Scientist: A tryptophan sits in one of the helices at this site on FapA, the FruA-associating protein from Myxococcaceae. How does our 77-residue minibinder meet it?

The target sequence, possibly just one domain, is MNAQTEQAPHYEELSSADYAALEVWDPTQVVITPRMAARLWLQTSLRLTRAQKELHDAIFANDASEEAKDRYAEARAELDSAEAWALHVARNIPRHR

The starting binder is MDEEEYRRAIISFLLLILKFMIESIKVGDRESFFRHYKLFLEIFKELEGDLTPEEIKEIIKIFIEVMKEYIKKEEEQ

Folding the sequences together gives this model.
Amino acid sequence: MNAQTEQAPHYEELSSADYAALEVWDPTQVVITPRMAARLWLQTSLRLTRAQKELHDAIFANDASEEAKDRYAEARAELDSAEAWALHVARNIPRHR
Amino acid sequence: MDEEEYRRAIISFLLLILKFMIESIKVGDRESFFRHYKLFLEIFKELEGDLTPEEIKEIIKIFIEVMKEYIKKEEEQ
């Protein structure tokens, strides 16, 4: 019954220029349209999904070595960074209500 | 159309956080669970104004079910 969302053909991905603009996005200087906001949330979701997957993999690959500890620490740091970015996005997209 | 696309994107993101909370319960990672819980609350607070009352009710229902599952797991140790 579940249509696979990972198989969803949302091939209207952001262009390289769109990604570059979003990397330096400053909400005080740039007007965000609903379409751009949707694409920004797609980028944010993809980053968060990748970070969570890597953290999961680092947990499962834990053999108590220093390499495993470093991998876990790096995965945790990236997840934290991706979450901080998501909150930044949520706080700075204009609300209409 | 763009407004509907926007609402779907933020609903999907909120549901993704809830999915991560469920996954954290399954693997017993309390730290990740509470980090996602806090993130969900903060982001939902910022975004709920862009959702319909029906969408808000559905998201809250799912969130409550996730919290019930966490409490159940905590009691089982």

Colleague: All structures and outcomes here are model predictions, with no experiment behind them. That tryptophan, the target's W41, touches I10 and F13 on the binder's first helix and I43 and L47 on its second. Charged binder residues meet the target's R76, D80, R91 and R95.

Scientist: Take the start as the running best. What about E to I at position 23 with L to I at position 51?

Colleague: That mutant ranks worse. On the first helix, position 23 only grazes the target's Q52, and isoleucine adds just a brush with H56. Position 51, in a loop, makes no lasting contact either way. The binder's S32 loses its hydrogen bond to the target's R76, which may contribute.

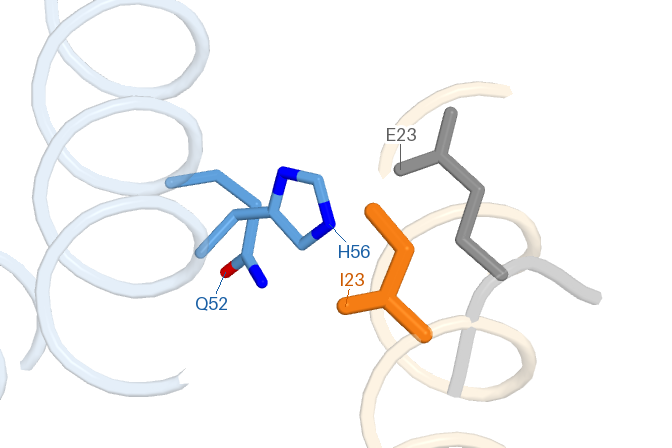
E to I at position 23 near the target's Q52 and H56, with the old side chain gray, the new one orange and target residues blue. In every panel, a dashed line is a polar contact in that particular model; some don't hold up in repeat predictions, and the text doesn't count them.

Scientist: And H to L at position 36, on the second helix?

Colleague: It is superior by the score and becomes the running best. Histidine hydrogen-bonds to the target's Q52 and E83 and rests on L79, whereas leucine only skims Q52 and E83. The binder's D29 gains contact with the target's I59. Perhaps those hydrogen bonds hardly repay the cost of taking polar groups out of water, but the contacts don't settle it.

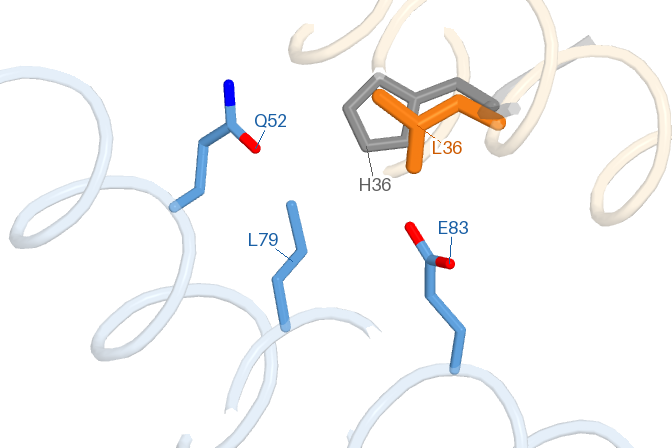
H to L at position 36, with the target's Q52, L79 and E83.

Scientist: Next, Y to I at position 6 and A to I at position 9?

Colleague: The pair ranks worse. On the first helix, Y6 lies against the target's A37 and W41, while isoleucine there has no stable partner. Position 9 shifts from the target's A38 to W41. The binder's E3, E5 and I10 also lose contacts, suggesting that this end of the helix sits less snugly.

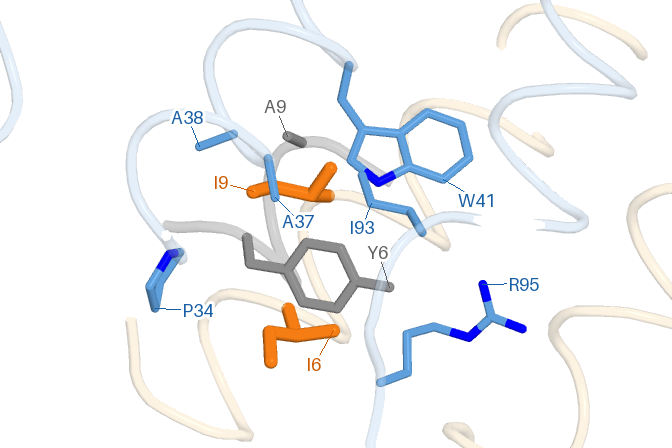
Y to I at position 6 and A to I at position 9, with the target's A37, A38 and W41.

Scientist: How about I to L at position 10, E to Y at position 23 and E to D at position 46?

Colleague: By the score, it is inferior. L10 still meets the target's W41, and Y23 leans on H56. On the second helix, E46 packs against the target's A90 and R91 and forms salt bridges with R91 and R95. The shorter aspartate keeps only a backbone hydrogen bond to R95. Lost reach is a plausible cause, though not an isolated one.

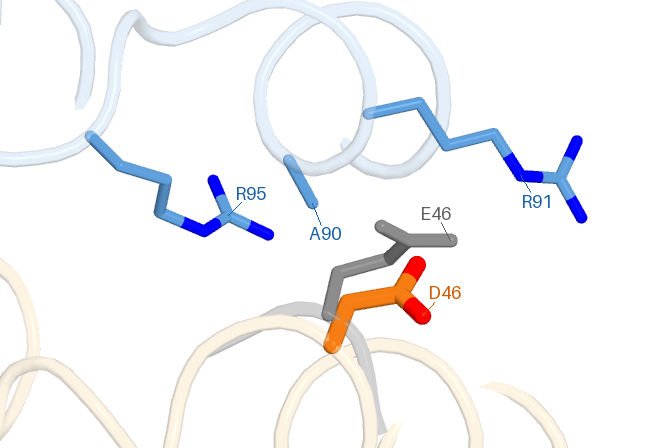
E to D at position 46, with the target's A90, R91 and R95.

Scientist: Y to F at position 6, A to R at position 9 and E to Q at position 46?

Colleague: This mutant ranks far worse. F6 keeps the target's W41 but loses A37, and the bulky R9 hardly engages A38, where alanine nestled. Glutamine at 46 has the length but lacks the charge, so both salt bridges go. Any of the three could matter.

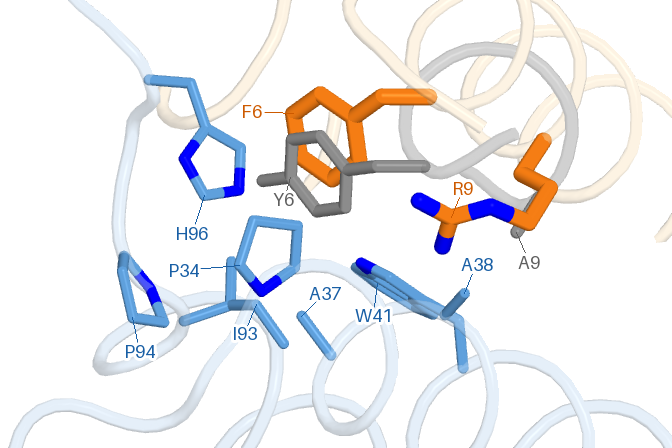
Y to F at position 6 and A to R at position 9, with the target's A37, A38 and W41.

Scientist: What does Y to A at position 6 do alone?

Colleague: It ranks worse. Alanine touches the target's A38 in place of A37 and W41. The binder's D2 and A9 pick up contacts, but its I43 leaves W41. In this background, the ring seems to help cover the tryptophan.

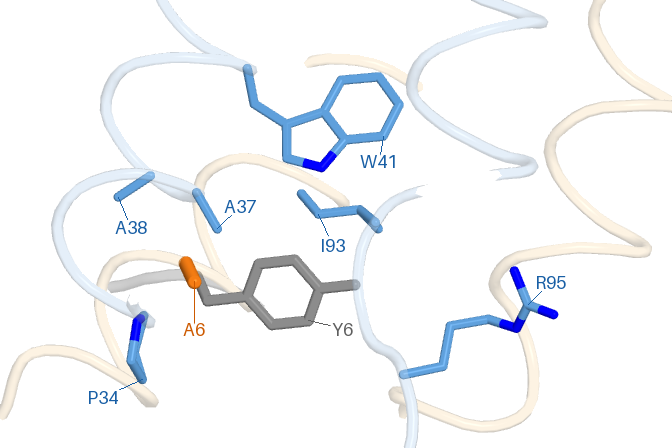
Y to A at position 6, with the target's A37, A38 and W41.

Scientist: Consider S to D at position 32, L to K at position 36 and D to Q at position 50.

Colleague: The rank is about the same, so the running best stays. Along the second helix, position 32 switches its hydrogen bond from the target's R76 to Q52. K36 bonds to Q52 and forms a salt bridge with E83, and Q50 settles against R95. The binder's E3, I10 and E31 lose contacts, possibly cancelling those gains.

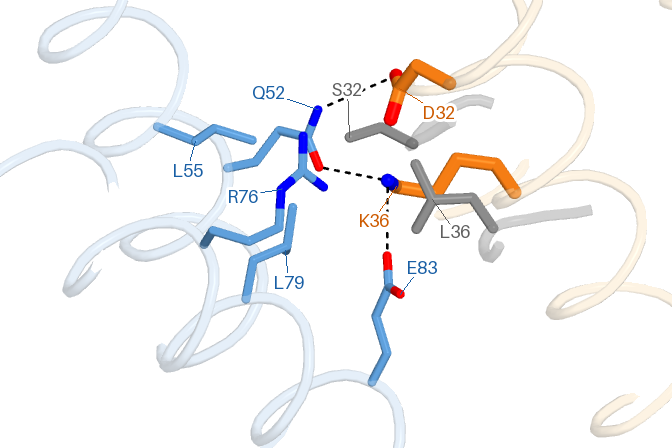
S to D at position 32 and L to K at position 36, with the target's Q52, R76 and E83.

Scientist: And F to M at position 13, on the first helix?

Colleague: That one is far inferior by the score. F13 fits among the target's W41, T44, S45, L48 and A86. Methionine loses A86, and the binder's I10 comes off W41. It is hydrophobic too, so I infer that a flexible chain fills this space less well than a flat ring.

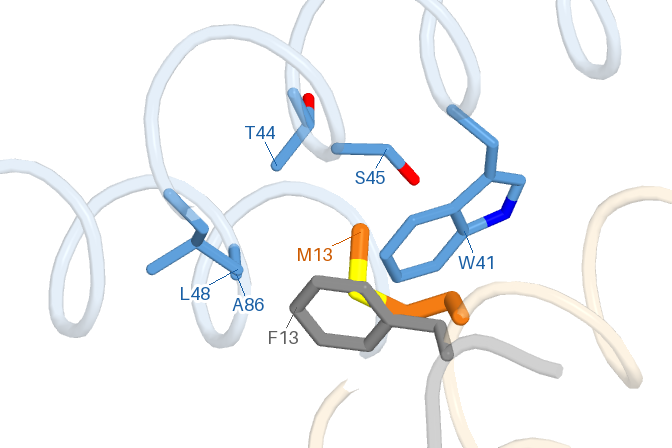
F to M at position 13, with the target's W41, T44, S45, L48 and A86.

Scientist: D to E at position 29, E to Q at position 31 and G to D at position 49?

Colleague: They leave the rank essentially unchanged and aren't kept. In the loop, E29 preserves both the contact with the target's I59 and the salt bridge to R76. On the second helix, Q31 loosens its touch on R76, and position 49 stays clear of the target.

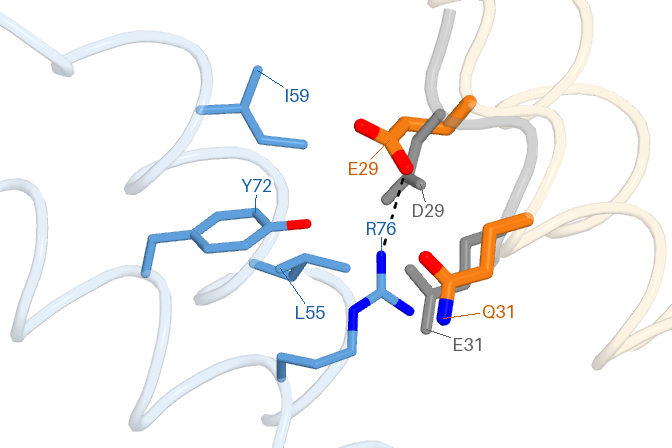
D to E at position 29 and E to Q at position 31, with the target's I59 and R76.

Scientist: What about S to N at position 24, S to D at position 32 and I to V at position 43?

Colleague: This mutant ranks better, and all three carry forward. N24, on the first helix, grazes the target's Q52 as serine did. D32 turns a hydrogen bond with R76 into a salt bridge, while the binder's D29 and E31 leave that arginine. On the second helix, the smaller V43 keeps the target's L87 and A90 but gives up W41 and A86. The new charge pair may help, but credit can't be divided.

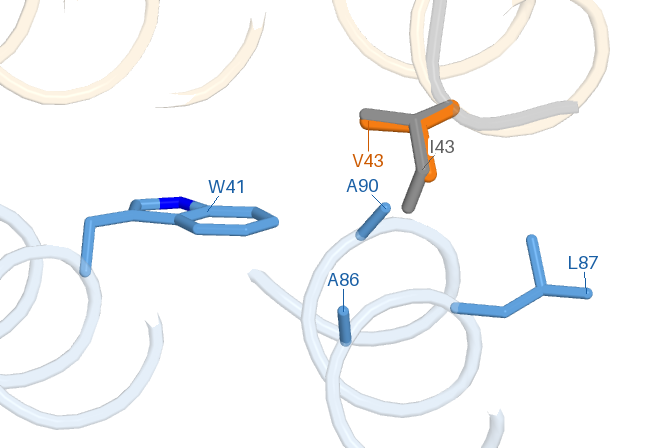
I to V at position 43, with the target's W41, A86, L87 and A90.

Scientist: F to Y at position 13, L to R at position 36 and G to E at position 49?

Colleague: The combination ranks far worse. The binder can't be placed reliably, so there are no new contacts to read. L36 and G49 were marginal to the interface, while F13 was surrounded by target residues. An added hydroxyl might not fit there, but that is conjecture.

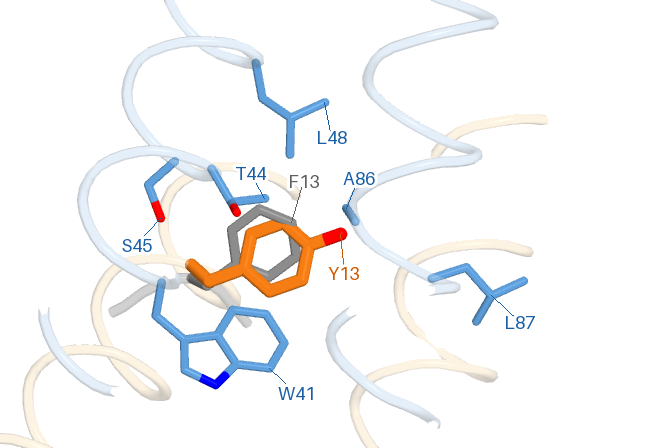
F to Y at position 13, with the target's W41, L48 and A86.

Scientist: E to M at position 5, I to W at position 17 and L to F at position 47?

Colleague: By the score it is far inferior, and its placement is also uncertain. On the first helix, E5 had contact with the target's A38 and a salt bridge to R39, and I17 brushed L48. On the second, L47 lay against W41 and A90. Lost charge or crowding by larger rings could be responsible.

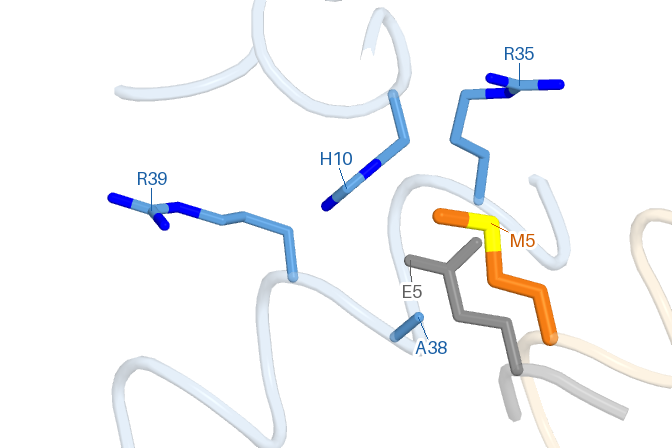
E to M at position 5, with the target's A38 and R39.

Scientist: Then E to A at position 5, Y to H at position 6 and I to T at position 25?

Colleague: It ranks worse. A5 loses the bridge to the target's R39 and scarcely reaches A38. H6 keeps P34 and A37 and adds A38, but drops W41 and I93. Position 25, on the first helix, stays off the interface. The losses at 5 and 6 are the likelier causes.

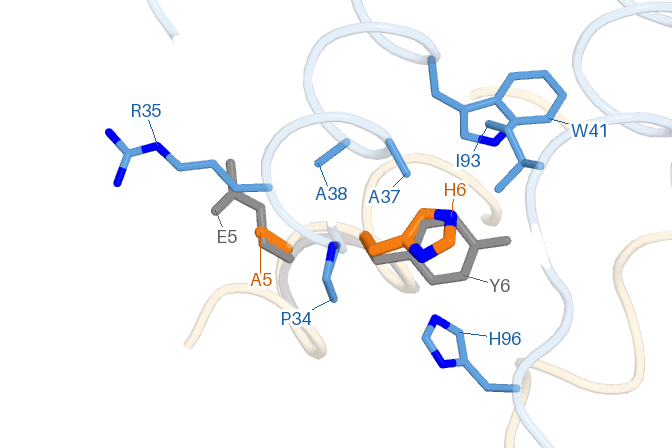
Y to H at position 6 and E to A at position 5, with the target's P34, A37, A38 and W41.

Scientist: Y to A at position 6 together with F to L at position 20?

Colleague: The pair is superior by the score and becomes the running best. A6 retains only the target's P34. Further along the first helix, L20 keeps phenylalanine's contacts with L48, T49 and Q52 and adds a backbone hydrogen bond to Q52. The binder's N24 now bonds to Q52 and H56, so a smaller side chain may let the helix settle closer. A6 alone ranked worse, which points toward L20, but that was in a different background.

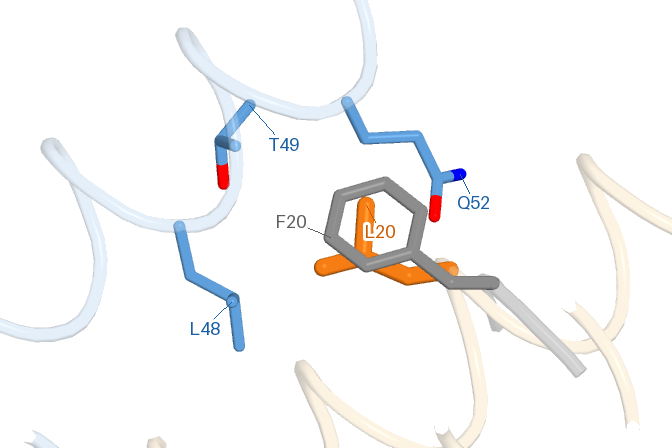
F to L at position 20, with the target's L48, T49 and Q52.

Scientist: How about F to H at position 13 and V to K at position 27?

Colleague: That mutant ranks far worse. H13 keeps the target's W41 and T44 and hydrogen-bonds to S45, but loses L48 and A86. K27, late in the first helix, rests on the target's H56 as valine did. This pair alone can't show which mutation costs more.

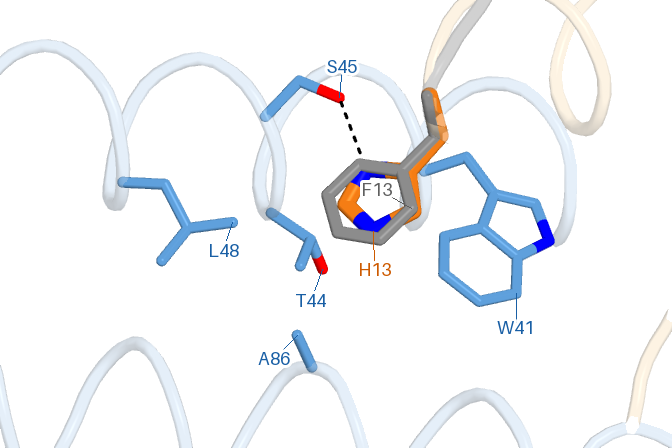
F to H at position 13, with the target's W41, S45, L48 and A86.

Scientist: And V to K at position 27 by itself?

Colleague: It is inferior by the score. Contact with the target's H56 persists, but the binder's L20 loses T49 and its backbone bond to Q52. A long, charged side chain may unsettle this stretch, which would explain part of the previous drop.

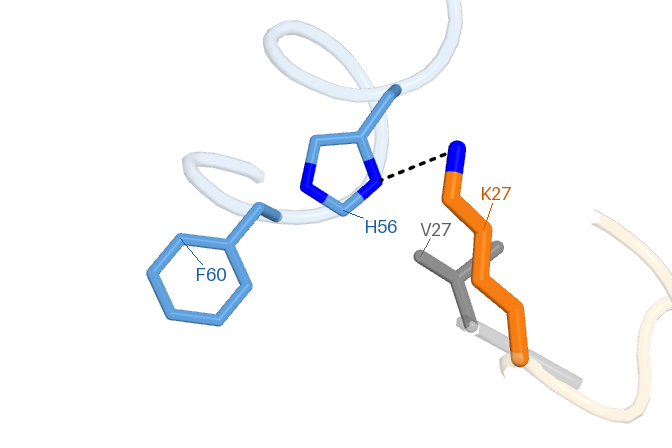
V to K at position 27, with the target's H56 and F60.

Scientist: R to K at position 8, F to H at position 13 and D to Q at position 50?

Colleague: The rank holds about level, and the running best stands. Position 8, on the first helix, has no regular target partner, and Q50 loosens contact with the target's R95. H13 again trades L48 and A86 for a bond to S45, while the binder's L39 picks up L48. So histidine can be tolerated, perhaps because it is still a flat ring.

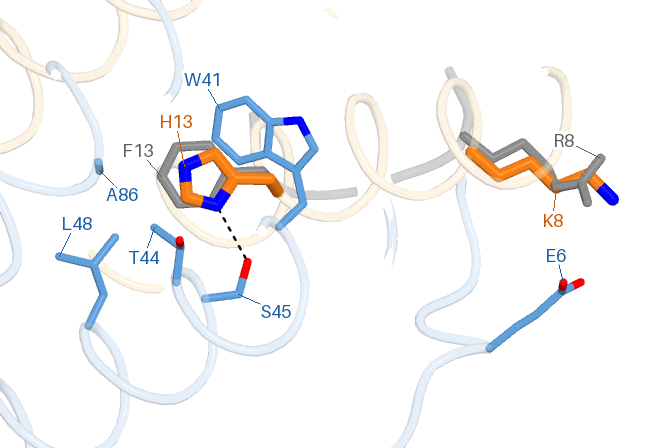
F to H at position 13 and R to K at position 8, with the target's W41, S45 and L48.

Scientist: I to A at position 10 with F to H at position 13?

Colleague: It is roughly equal by the score, so neither is kept. Even alanine at 10 touches the target's W41, and H13 bonds to S45 again. The binder's V43 loses the target's L87 and its L47 loses A90, with no evident penalty.

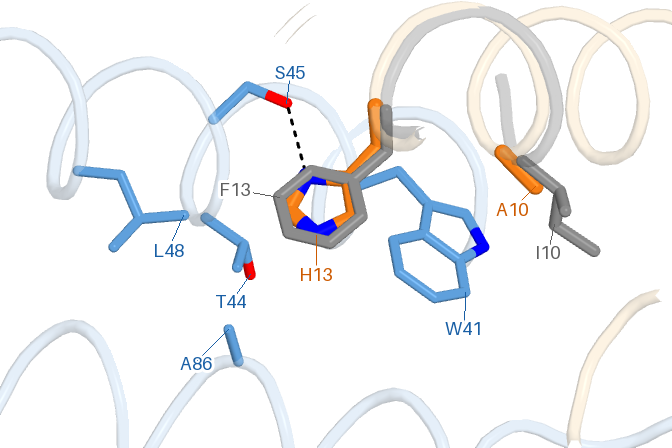
F to H at position 13 and I to A at position 10, with the target's W41, T44 and S45.

Scientist: Which design comes out best overall?

Colleague: The one with A6, L20, N24, D32, L36 and V43. It ranks far better than the start, and its predicted interface is confident.

Its sequence is MDEEEARRAIISFLLLILKLMIENIKVGDREDFFRLYKLFLEVFKELEGDLTPEEIKEIIKIFIEVMKEYIKKEEEQ

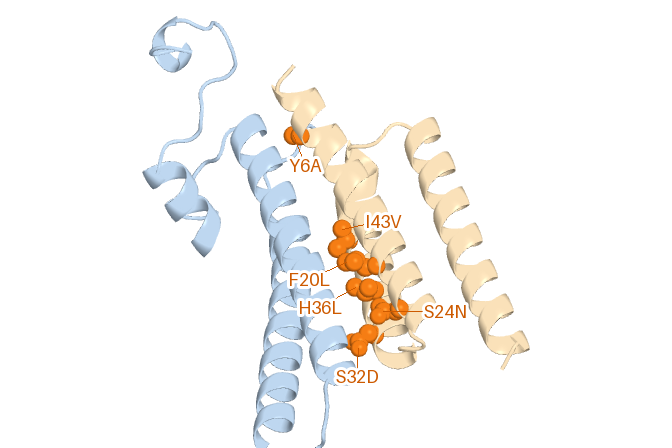
The whole final complex, with the target pale blue, the binder pale orange and side chains that differ from the start as orange spheres.

Scientist: What does this target want from a binder?

Colleague: The predictions favor a flat ring at binder position 13, against the target's W41 and L48. Phenylalanine is the safest choice, with histidine tolerated in some combinations. Nonpolar residues at 9, 10, 43 and 47 cover W41 and the nearby L87 and A90. Leucine at 20 and asparagine at 24 suit the stretch around the target's Q52 and H56, and alanine at 6 is favored only alongside that leucine. At 36, leucine is preferred to histidine despite making little contact. Around the edges, the favored design pairs aspartate at 32 with the target's R76, its own R35 with D80 and E83, and glutamate at 46 with R91.

The predictions argue against methionine at 13 and lysine at 27. More tentatively, since these mutations came in groups, avoid tyrosine at 13, bulk at 9, large rings at 17 and 47, removing the charge at 5, and shortening or neutralizing the glutamate at 46.